# Side-chain substitutions in a minibinder against a histidine utilization repressor

The binder covered an exposed β-strand of the target, a histidine utilization repressor from Alphaproteobacteria, together with a neighboring loop and a largely nonpolar patch beside the strand. All structures and binding outcomes described here were computed from models of the complex, and none was measured.

Target sequence: MTLSLHERIRTDIETGILSGKLAPDQRIPVEHELMEVYGCSRMTVNKALSALVAAGLIDRRKRAGSFVARPKVDSMVLDVPDLAAEVAKRGGVYGYRLLIRKVRAPDRDKGEEQALAGTGKLLQIDGIHLADGVPLAVERRLISLAAVPAIEEIDPEVESPGGWLLRHVPWTEAETRISAVPAEGETATLLGVGPTTPCLLVERQTWRGKERITSVQQYFLGDQYSLVARFGHGVPAK

Starting binder, an 81-residue minibinder: MIIRREILILERYNKKTGITTILHIEAEEDEDGKKTYYIDQYIRKDGEIEPVSPEVKTDEEEVLFNIKEFIAESLEEKKKK

Predicted starting complex, target first:
Amino acid sequence: MTLSLHERIRTDIETGILSGKLAPDQRIPVEHELMEVYGCSRMTVNKALSALVAAGLIDRRKRAGSFVARPKVDSMVLDVPDLAAEVAKRGGVYGYRLLIRKVRAPDRDKGEEQALAGTGKLLQIDGIHLADGVPLAVERRLISLAAVPAIEEIDPEVESPGGWLLRHVPWTEAETRISAVPAEGETATLLGVGPTTPCLLVERQTWRGKERITSVQQYFLGDQYSLVARFGHGVPAK
Amino acid sequence: MIIRREILILERYNKKTGITTILHIEAEEDEDGKKTYYIDQYIRKDGEIEPVSPEVKTDEEEVLFNIKEFIAESLEEKKKK
């Protein structure tokens, strides 16, 4: 089956970006050049470029043209906490304990896992964040290997998976849910607290266009989240 | 054109009334990097969700204030059982 011209243009540029031949901040050929290479109308080129913008792969800059996108590392509303930095600010010593790191198929009974996995498998990374050896948060993370195959090479004990994703994977949509819940079962045990101890459950999902990237659940002891959370532009939460 | 969107949903359950208060925030970023914020509230009781207020366009400062207050109230409610 032959792709349409706009789909071919989009796919060629996407492949160049994902292979590294087109680097972040590199200028995309101007419309007239693309029209010549592909033998197509300006409308066709614009349709392809608009799709790449919507997918977060290129950015349009006024009067300068289109450029390969830089991954965006900052949140628009509530920043992803840099727990190591926040613990250090308080004079503590950050620690991390890896619990699970495995590649697996999505759970057949969980539609959200199937949607995240797409055509591939999931990388599960569960761990405990600690301040001075005391559990601060339990994190359970799933990452789409179809969307982000490079994540398999990361050592979560060296570099936070969430941080790595923000630095290397463009995103266009995120949803975060926050609620107060009692610590229960394994989570209470891992946090070293009794059942019913209040926690903030933070659940976040992230997309690149229509493609899901990652899903994470973090259980913070209630009084710890306000000390480590950051709100837009790096302002600490109270 | 909107190039990024972030949705934040905060929930607080009141055990005496059986009502969950939901604070819903949406942020959108356009091609020029301009951010626009929207805030609204809902309640949920017995599985039914009702709006408490219409959606309001606002700014980052108002959003951050509401988030901080909501989290503080949520933790206070959980401590009371």

The binder's first strand paired through backbone hydrogen bonds with the target strand from Thr172 to Ile178. Its second and third strands met the target loop at Met76, and its helix lay across target Ala180, Pro198, Leu200 and Phe231. Each candidate was built from the best design so far, called the current lead, and compared with it.

## The paired strand and the adjoining helix

The first candidate combined Ile9→Leu, Glu11→Lys and Lys68→Tyr. Binder Ile9 had hydrogen-bonded through its backbone to target Thr176 and Ile178 while resting against Glu175 and Arg177. Binder Glu11 had formed a salt bridge with Arg177, and Lys68 had no stable contact. The variant's predicted grip on the target loosened sharply, and no reliable bound arrangement emerged. Placing lysine beside Arg177 would turn attraction into repulsion, although the other substitutions may have contributed.

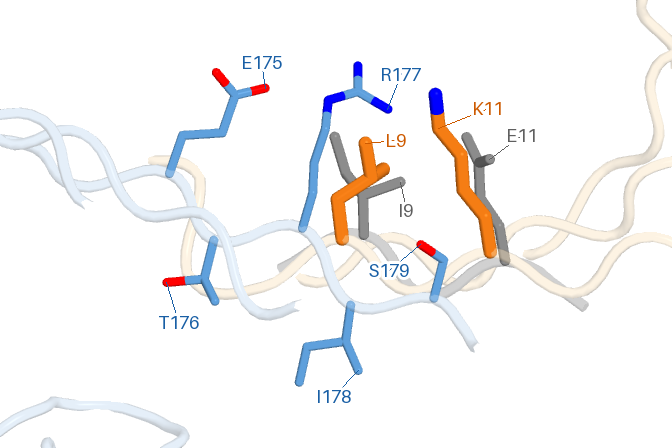
Ile9→Leu and Glu11→Lys are overlaid on the lead's pose, with old side chains in gray, new ones in orange, and target residues Glu175 to Ser179 in blue. Here and below, any dashes link polar atoms that lie close in one sampled model; the text goes by what most predictions agree on, which may be fewer bonds.

The next candidate carried Leu8→Ala, Ala27→Ile and Leu75→Arg. Binder Leu8 had nestled among target Val77, Thr176 and Ile178, Ala27 had touched Met76, and Leu75 had met Leu200 and Gly222. As a result of these substitutions, much of the predicted affinity was lost. The binder could not be placed with confidence. Shrinking Leu8, crowding Met76 and bringing charge to a nonpolar patch were all plausible causes.

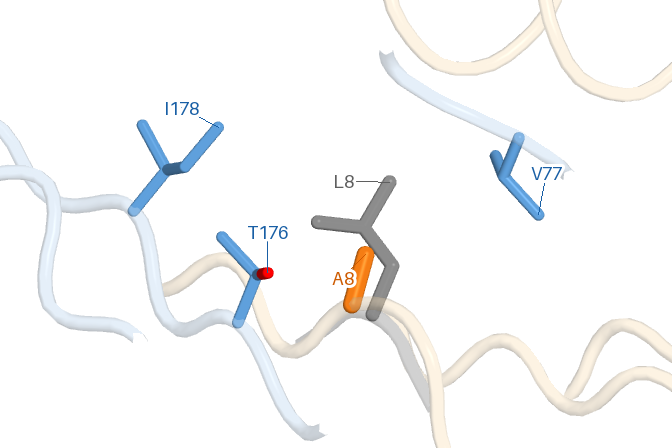
Leu8→Ala is overlaid on the lead's pose beside target Val77, Thr176 and Ile178.

Leu64→Gln changed a binder helix residue that had leaned on target Phe231. It was likely neutral for binding, according to the model. Glutamine kept the Phe231 contact and hydrogen-bonded to the backbone of target Val77, perhaps offsetting its weaker hydrophobic character.

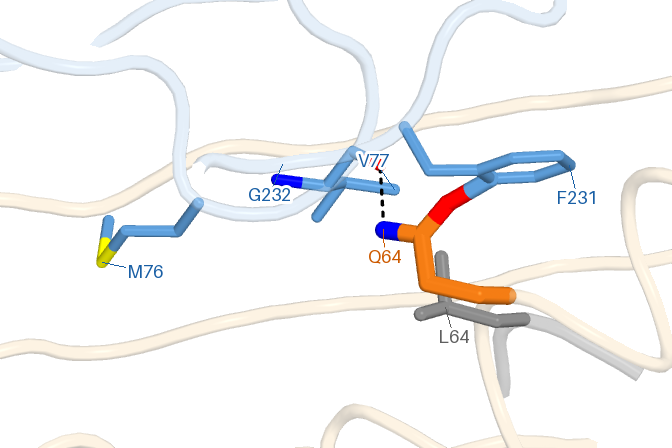
Leu64→Gln is shown with target Met76, Val77, Phe231 and Gly232.

Ile9→Val shortened the binder side chain lying over target Glu175 and Arg177. The variant's computed affinity came out far behind that of the current lead, with no dependable pose. Isoleucine's extra carbon may have helped cover those long target side chains, but the contacts did not explain so large an effect, since valine also suits β-strands.

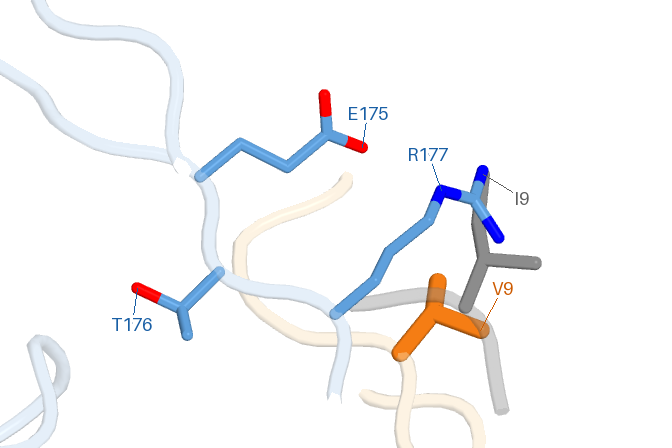
Ile9→Val is shown with target Glu175, Thr176 and Arg177.

Val63→Trp was evaluated at a binder helix position that had only grazed target Val77. The result was predicted to be a much looser binder, and its position on the target was unresolved. The large indole ring may have crowded the target loop or disturbed the binder's own packing.

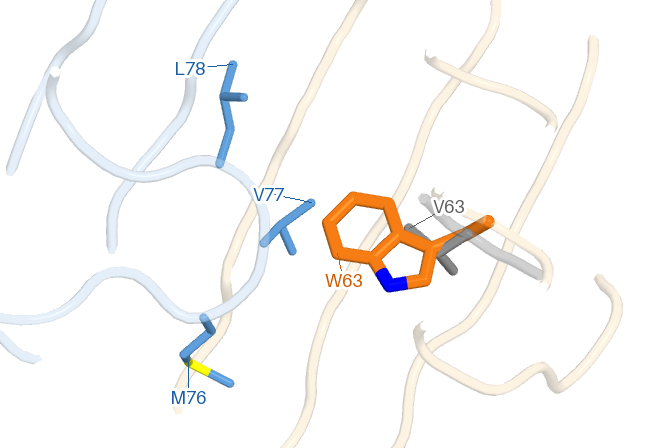
Val63→Trp is overlaid on the lead's pose near target Met76, Val77 and Leu78.

Ile7→Val, Leu10→Val and Asp32→Asn came together. Binder Ile7 had paired with the backbone of target Ala174 and Thr176 and touched Glu175, Leu10 had rested on Ile178, and Asp32 lay in a loop without steady target contact. The set was predicted to make a better binder and was carried forward as the current lead.

Both valines kept their predecessors' contacts, and Asn32 still made none. Binder Ile71 gained contact with target Ile178, while Glu6 lost its hydrogen bond to Val77 and Leu64 left Phe231. A smaller, strand-favoring residue at position 10 may have let the helix approach Ile178, but no substitution could be credited individually.

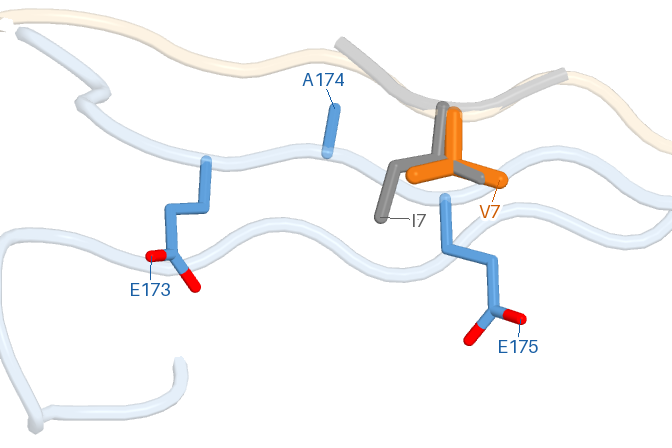
Ile7→Val is shown with target Glu173, Ala174 and Glu175.

## The start of the strand and the target loop

Another candidate joined Glu6→Asn, Glu61→Lys and Ile71→Ala. Binder Glu6 had formed a salt bridge with target Arg204, hydrogen-bonded to Ser75 and the Met76 backbone, and touched Val77, Trp171 and Ala174. Binder Glu61 had brushed Lys238, and Ile71 had sat against Ile178 and Leu200. The modeled grip loosened greatly.

The binder shifted on the target. Asn6 kept the Trp171 contact and bonded to the Leu78 backbone, Lys61 reached Phe231, and Ala71 made no stable contact. Binder Val10 also left Ile178, and Ala27 and Lys35 left Met76. Losing a hydrophobic helix anchor along with the Glu6 network may have allowed the movement.

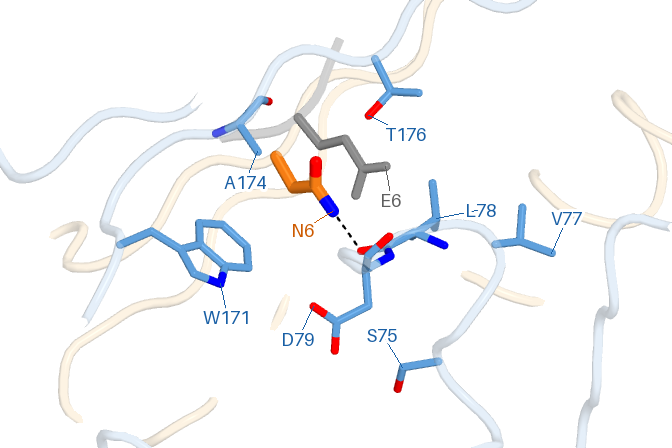
Glu6→Asn is shown with target Ser75, Val77, Leu78, Asp79 and Trp171.

Arg5→Trp altered a binder residue whose backbone had paired with target Thr172 and Ala174. Predicted affinity fell steeply as a result, and no convincing complex formed. The backbone bonds alone did not explain this. Arginine may have complemented nearby target Glu173, which it had touched in the starting design, in a way that a bulky, neutral ring could not.

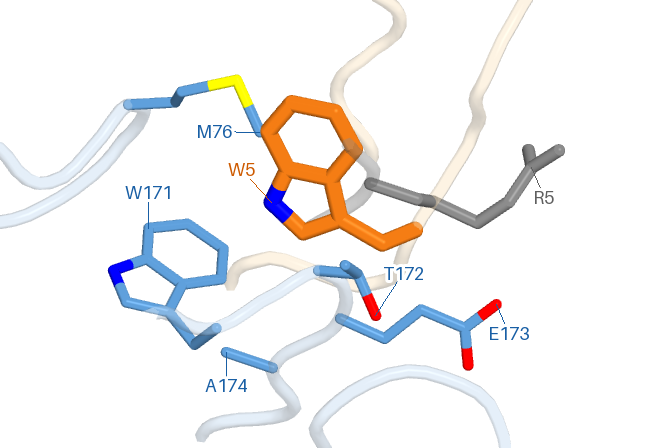
Arg5→Trp is overlaid on the lead's pose near target Trp171, Thr172, Glu173 and Ala174.

Ile3→Ala, Glu6→Gln and Glu29→Lys were tested as a set. Binder Ile3 and Glu29 had only skimmed target Thr172 and Met76, respectively, whereas Glu6 had engaged Arg204 and the target loop. The combination was predicted to be roughly neutral for binding.

Ala3 still skimmed Thr172. Gln6 gave up the salt bridge but touched Met76 and Trp171 and hydrogen-bonded to target Asp79, while Lys29 met Met76 and formed a salt bridge with Asp74. The new polar contacts may have compensated for the old ones, suggesting that the Arg204 bridge was replaceable.

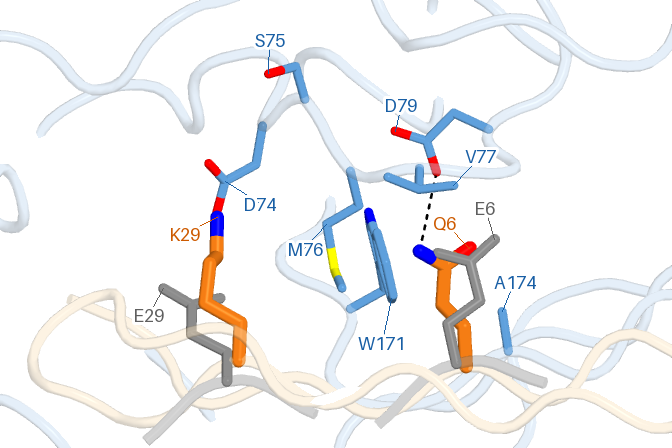
Glu6→Gln and Glu29→Lys are shown with target Asp74, Met76, Asp79 and Trp171.

## The strand, helix and loop contacts

Val7→Ile, which restored the starting residue, was combined with Glu11→Lys and Leu64→Glu. Binder Val7 had lain against target Glu175, Glu11 had bridged to Arg177, and Leu64 now rested on Ala229. Computed affinity came out far behind the current lead, and the binding mode was uncertain. Lysine facing Arg177 was again a suspect, as was a new charge near nonpolar target residues, but neither was isolated.

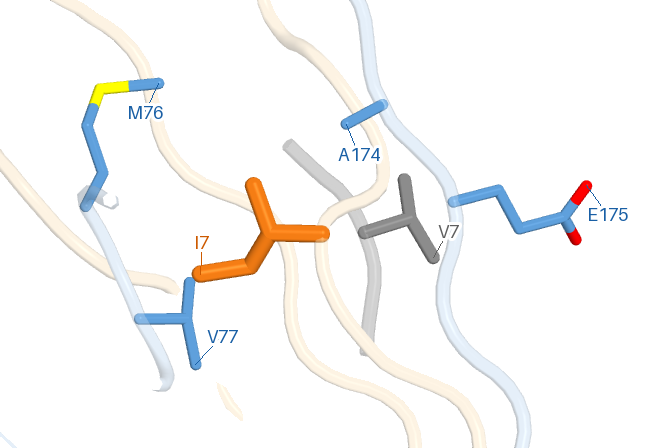
Val7→Ile is overlaid on the lead's pose near target Met76, Val77, Ala174 and Glu175.

Val10→Phe, Glu60→Tyr and Leu64→Tyr introduced aromatic rings into the binder. Val10 had touched target Ile178 and Leu64 had touched Ala229, while Glu60 had no persistent partner. The resulting binder was predicted to be looser than the current lead.

Phe10 met target Leu78 and Ile178. Tyr60 reached Val77, His233 and Pro236, hydrogen-bonding to the His233 backbone, and Tyr64 lay against Phe231, Val235 and Pro236. However, binder Leu8 and Ile71 both lost Ile178, so the rings may have added peripheral contact at the expense of central packing.

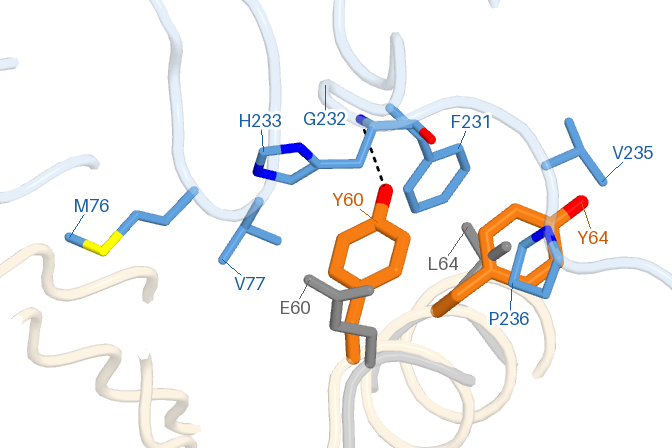
Glu60→Tyr and Leu64→Tyr are shown with target Val77, Phe231, His233, Val235 and Pro236, with the earlier binder overlaid on the new pose.

Lys35→Gln replaced a residue on the binder's third strand that had lain against target Met76. It was predicted to leave a far poorer binder, for which no trustworthy pose was found. Lysine's long aliphatic stem may have suited methionine, though that contact alone hardly accounted for the size of the change.

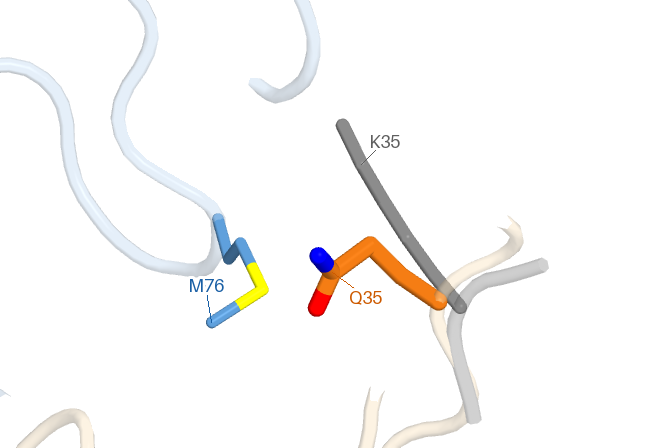
Lys35→Gln is overlaid on the lead's pose beside target Met76.

## The end of the helix

Lys78→Leu changed a binder residue that had touched target Ala180, Val181, Pro182 and Pro198 and hydrogen-bonded to the Ala180 backbone. The predicted grip tightened, and this candidate became the current lead. Leucine gave up the hydrogen bond but kept the packing, and binder Leu64 and Ile67 gained contact with target Phe231. This nonpolar patch probably suited leucine better than a charged side chain, which may have helped seat the whole helix.

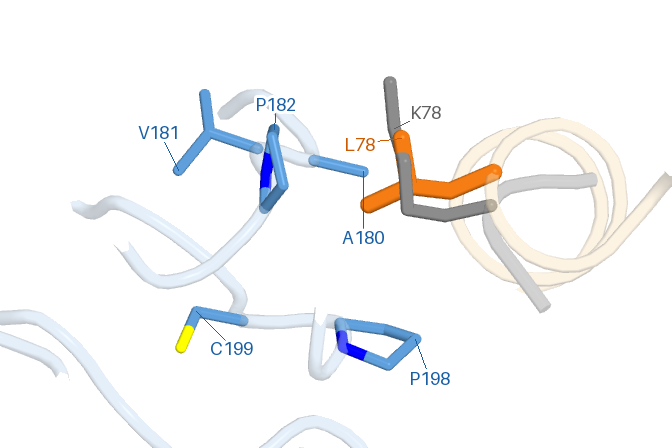
Lys78→Leu is shown with target Ala180, Val181, Pro182, Pro198 and Cys199.

## The binder sheet and the interface margins

Ile9→Pro, Glu29→Gln and Glu60→Tyr formed the next candidate. Binder Ile9 had paired with target Thr176 and Ile178 and touched Arg177. Glu29 and Glu60 had both grazed Met76, with Glu60 also brushing Gly232 and His233. These substitutions resulted in a large loss of predicted affinity.

Pro9 kept Arg177 and the Ile178 bond but lost the bond to Thr176, consistent with proline's lack of an amide hydrogen. Gln29 still grazed Met76, and Tyr60 bonded to the Val77 backbone and touched Gly234 and Val235. Interrupted strand pairing was a plausible cause, although it was not tested alone.

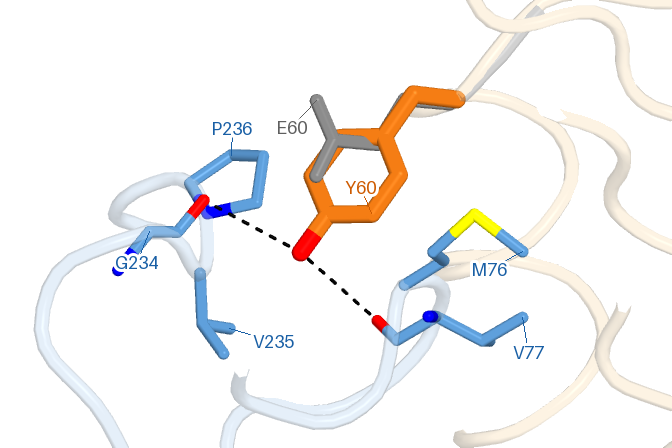
Glu60→Tyr is shown with target Met76, Val77, Gly234, Val235 and Pro236, with the earlier binder overlaid on the new pose.

Ile43→Thr affected a third-strand binder residue with no stable target contact. It was expected to be neutral for binding. Threonine likewise made no contact, and its β-branched shape probably preserved the strand.

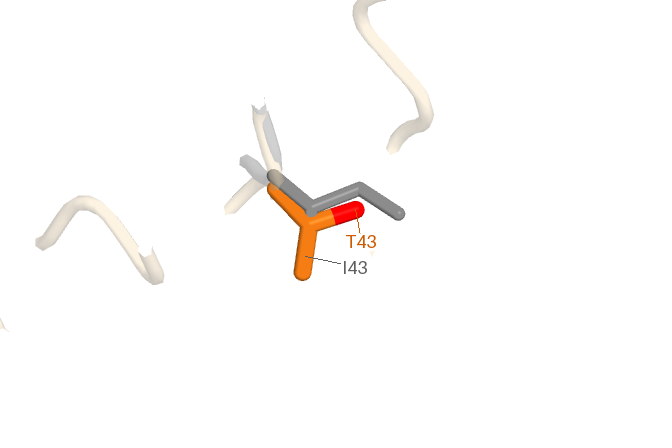
Ile43→Thr is shown with no target residue close enough to be drawn.

Leu8→Lys, Ala27→Glu and Glu60→Val were made together. Binder Leu8 had fitted against target Val77, Thr176 and Ile178, Ala27 had touched Met76, and Glu60 had lain at the interface margin. Modeled affinity came out far behind the current lead, without a well-defined complex. Burying charge at position 8 or 27 was a likely cost, and the result agreed with the earlier loss when both positions were changed.

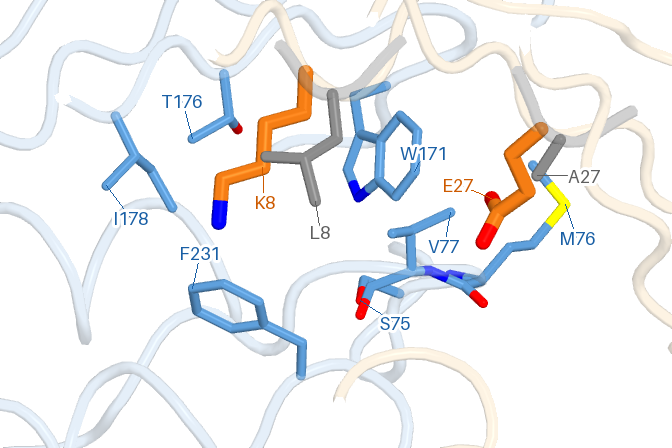
Leu8→Lys and Ala27→Glu are overlaid on the lead's pose near target Met76, Val77, Thr176 and Ile178.

Arg4→His was evaluated where the binder had touched target Lys72, Trp171 and Thr172. The variant was predicted to bind about as tightly as the current lead. Histidine kept these contacts and hydrogen-bonded to the Trp171 backbone, while binder Glu6 lost its salt bridge with Arg204. The changes may have balanced.

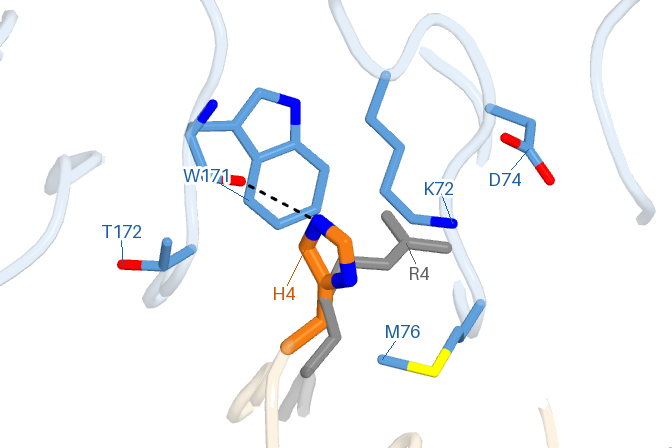
Arg4→His is shown with target Lys72, Asp74, Met76, Trp171 and Thr172.

## The resulting interface

The best design carried Ile7→Val, Leu10→Val, Asp32→Asn and Lys78→Leu. It was predicted to bind far better than the starting design, with a confidently modeled interface.

Final binder: MIIRREVLIVERYNKKTGITTILHIEAEEDENGKKTYYIDQYIRKDGEIEPVSPEVKTDEEEVLFNIKEFIAESLEELKKK

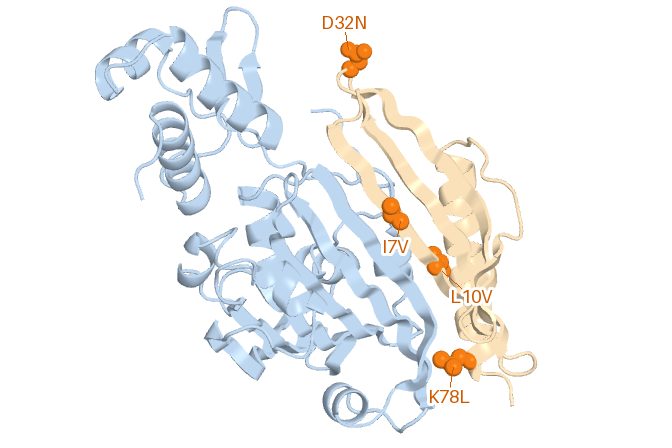
The whole final complex is shown with the target in pale blue, the binder in pale orange, and side chains that differ from the start as orange spheres.

The predictions favored unbroken backbone pairing of binder positions 5, 7, 9 and 11 with the target strand from Thr172 to Ile178. They supported keeping Arg5 and Ile9, for which even valine was a poor replacement. Less directly, they favored an acidic residue at position 11 facing target Arg177, and compact valines at positions 7 and 10.

Beside the strand, the models favored nonpolar packing: binder Leu8 and Ile71 against target Ile178, Ile67 against Phe231, and Leu75 and Leu78 over the patch around Ala180. Of these, only Leu78 was supported by a single substitution. Target Met76 was best served by a small residue at binder position 27 and lysine at 35. Binder positions 4, 43 and 64 tolerated histidine, threonine and glutamine, and position 6 accepted glutamine alongside other changes.

The predictions argued against tryptophan at binder position 5 or 63 and glutamine at 35. On the weaker evidence of combined substitutions, they also disfavored proline in the paired strand, positive charge opposite target Arg177, shrinking or charging the hydrophobic anchors, and aromatic bulk that displaced packing on target Ile178.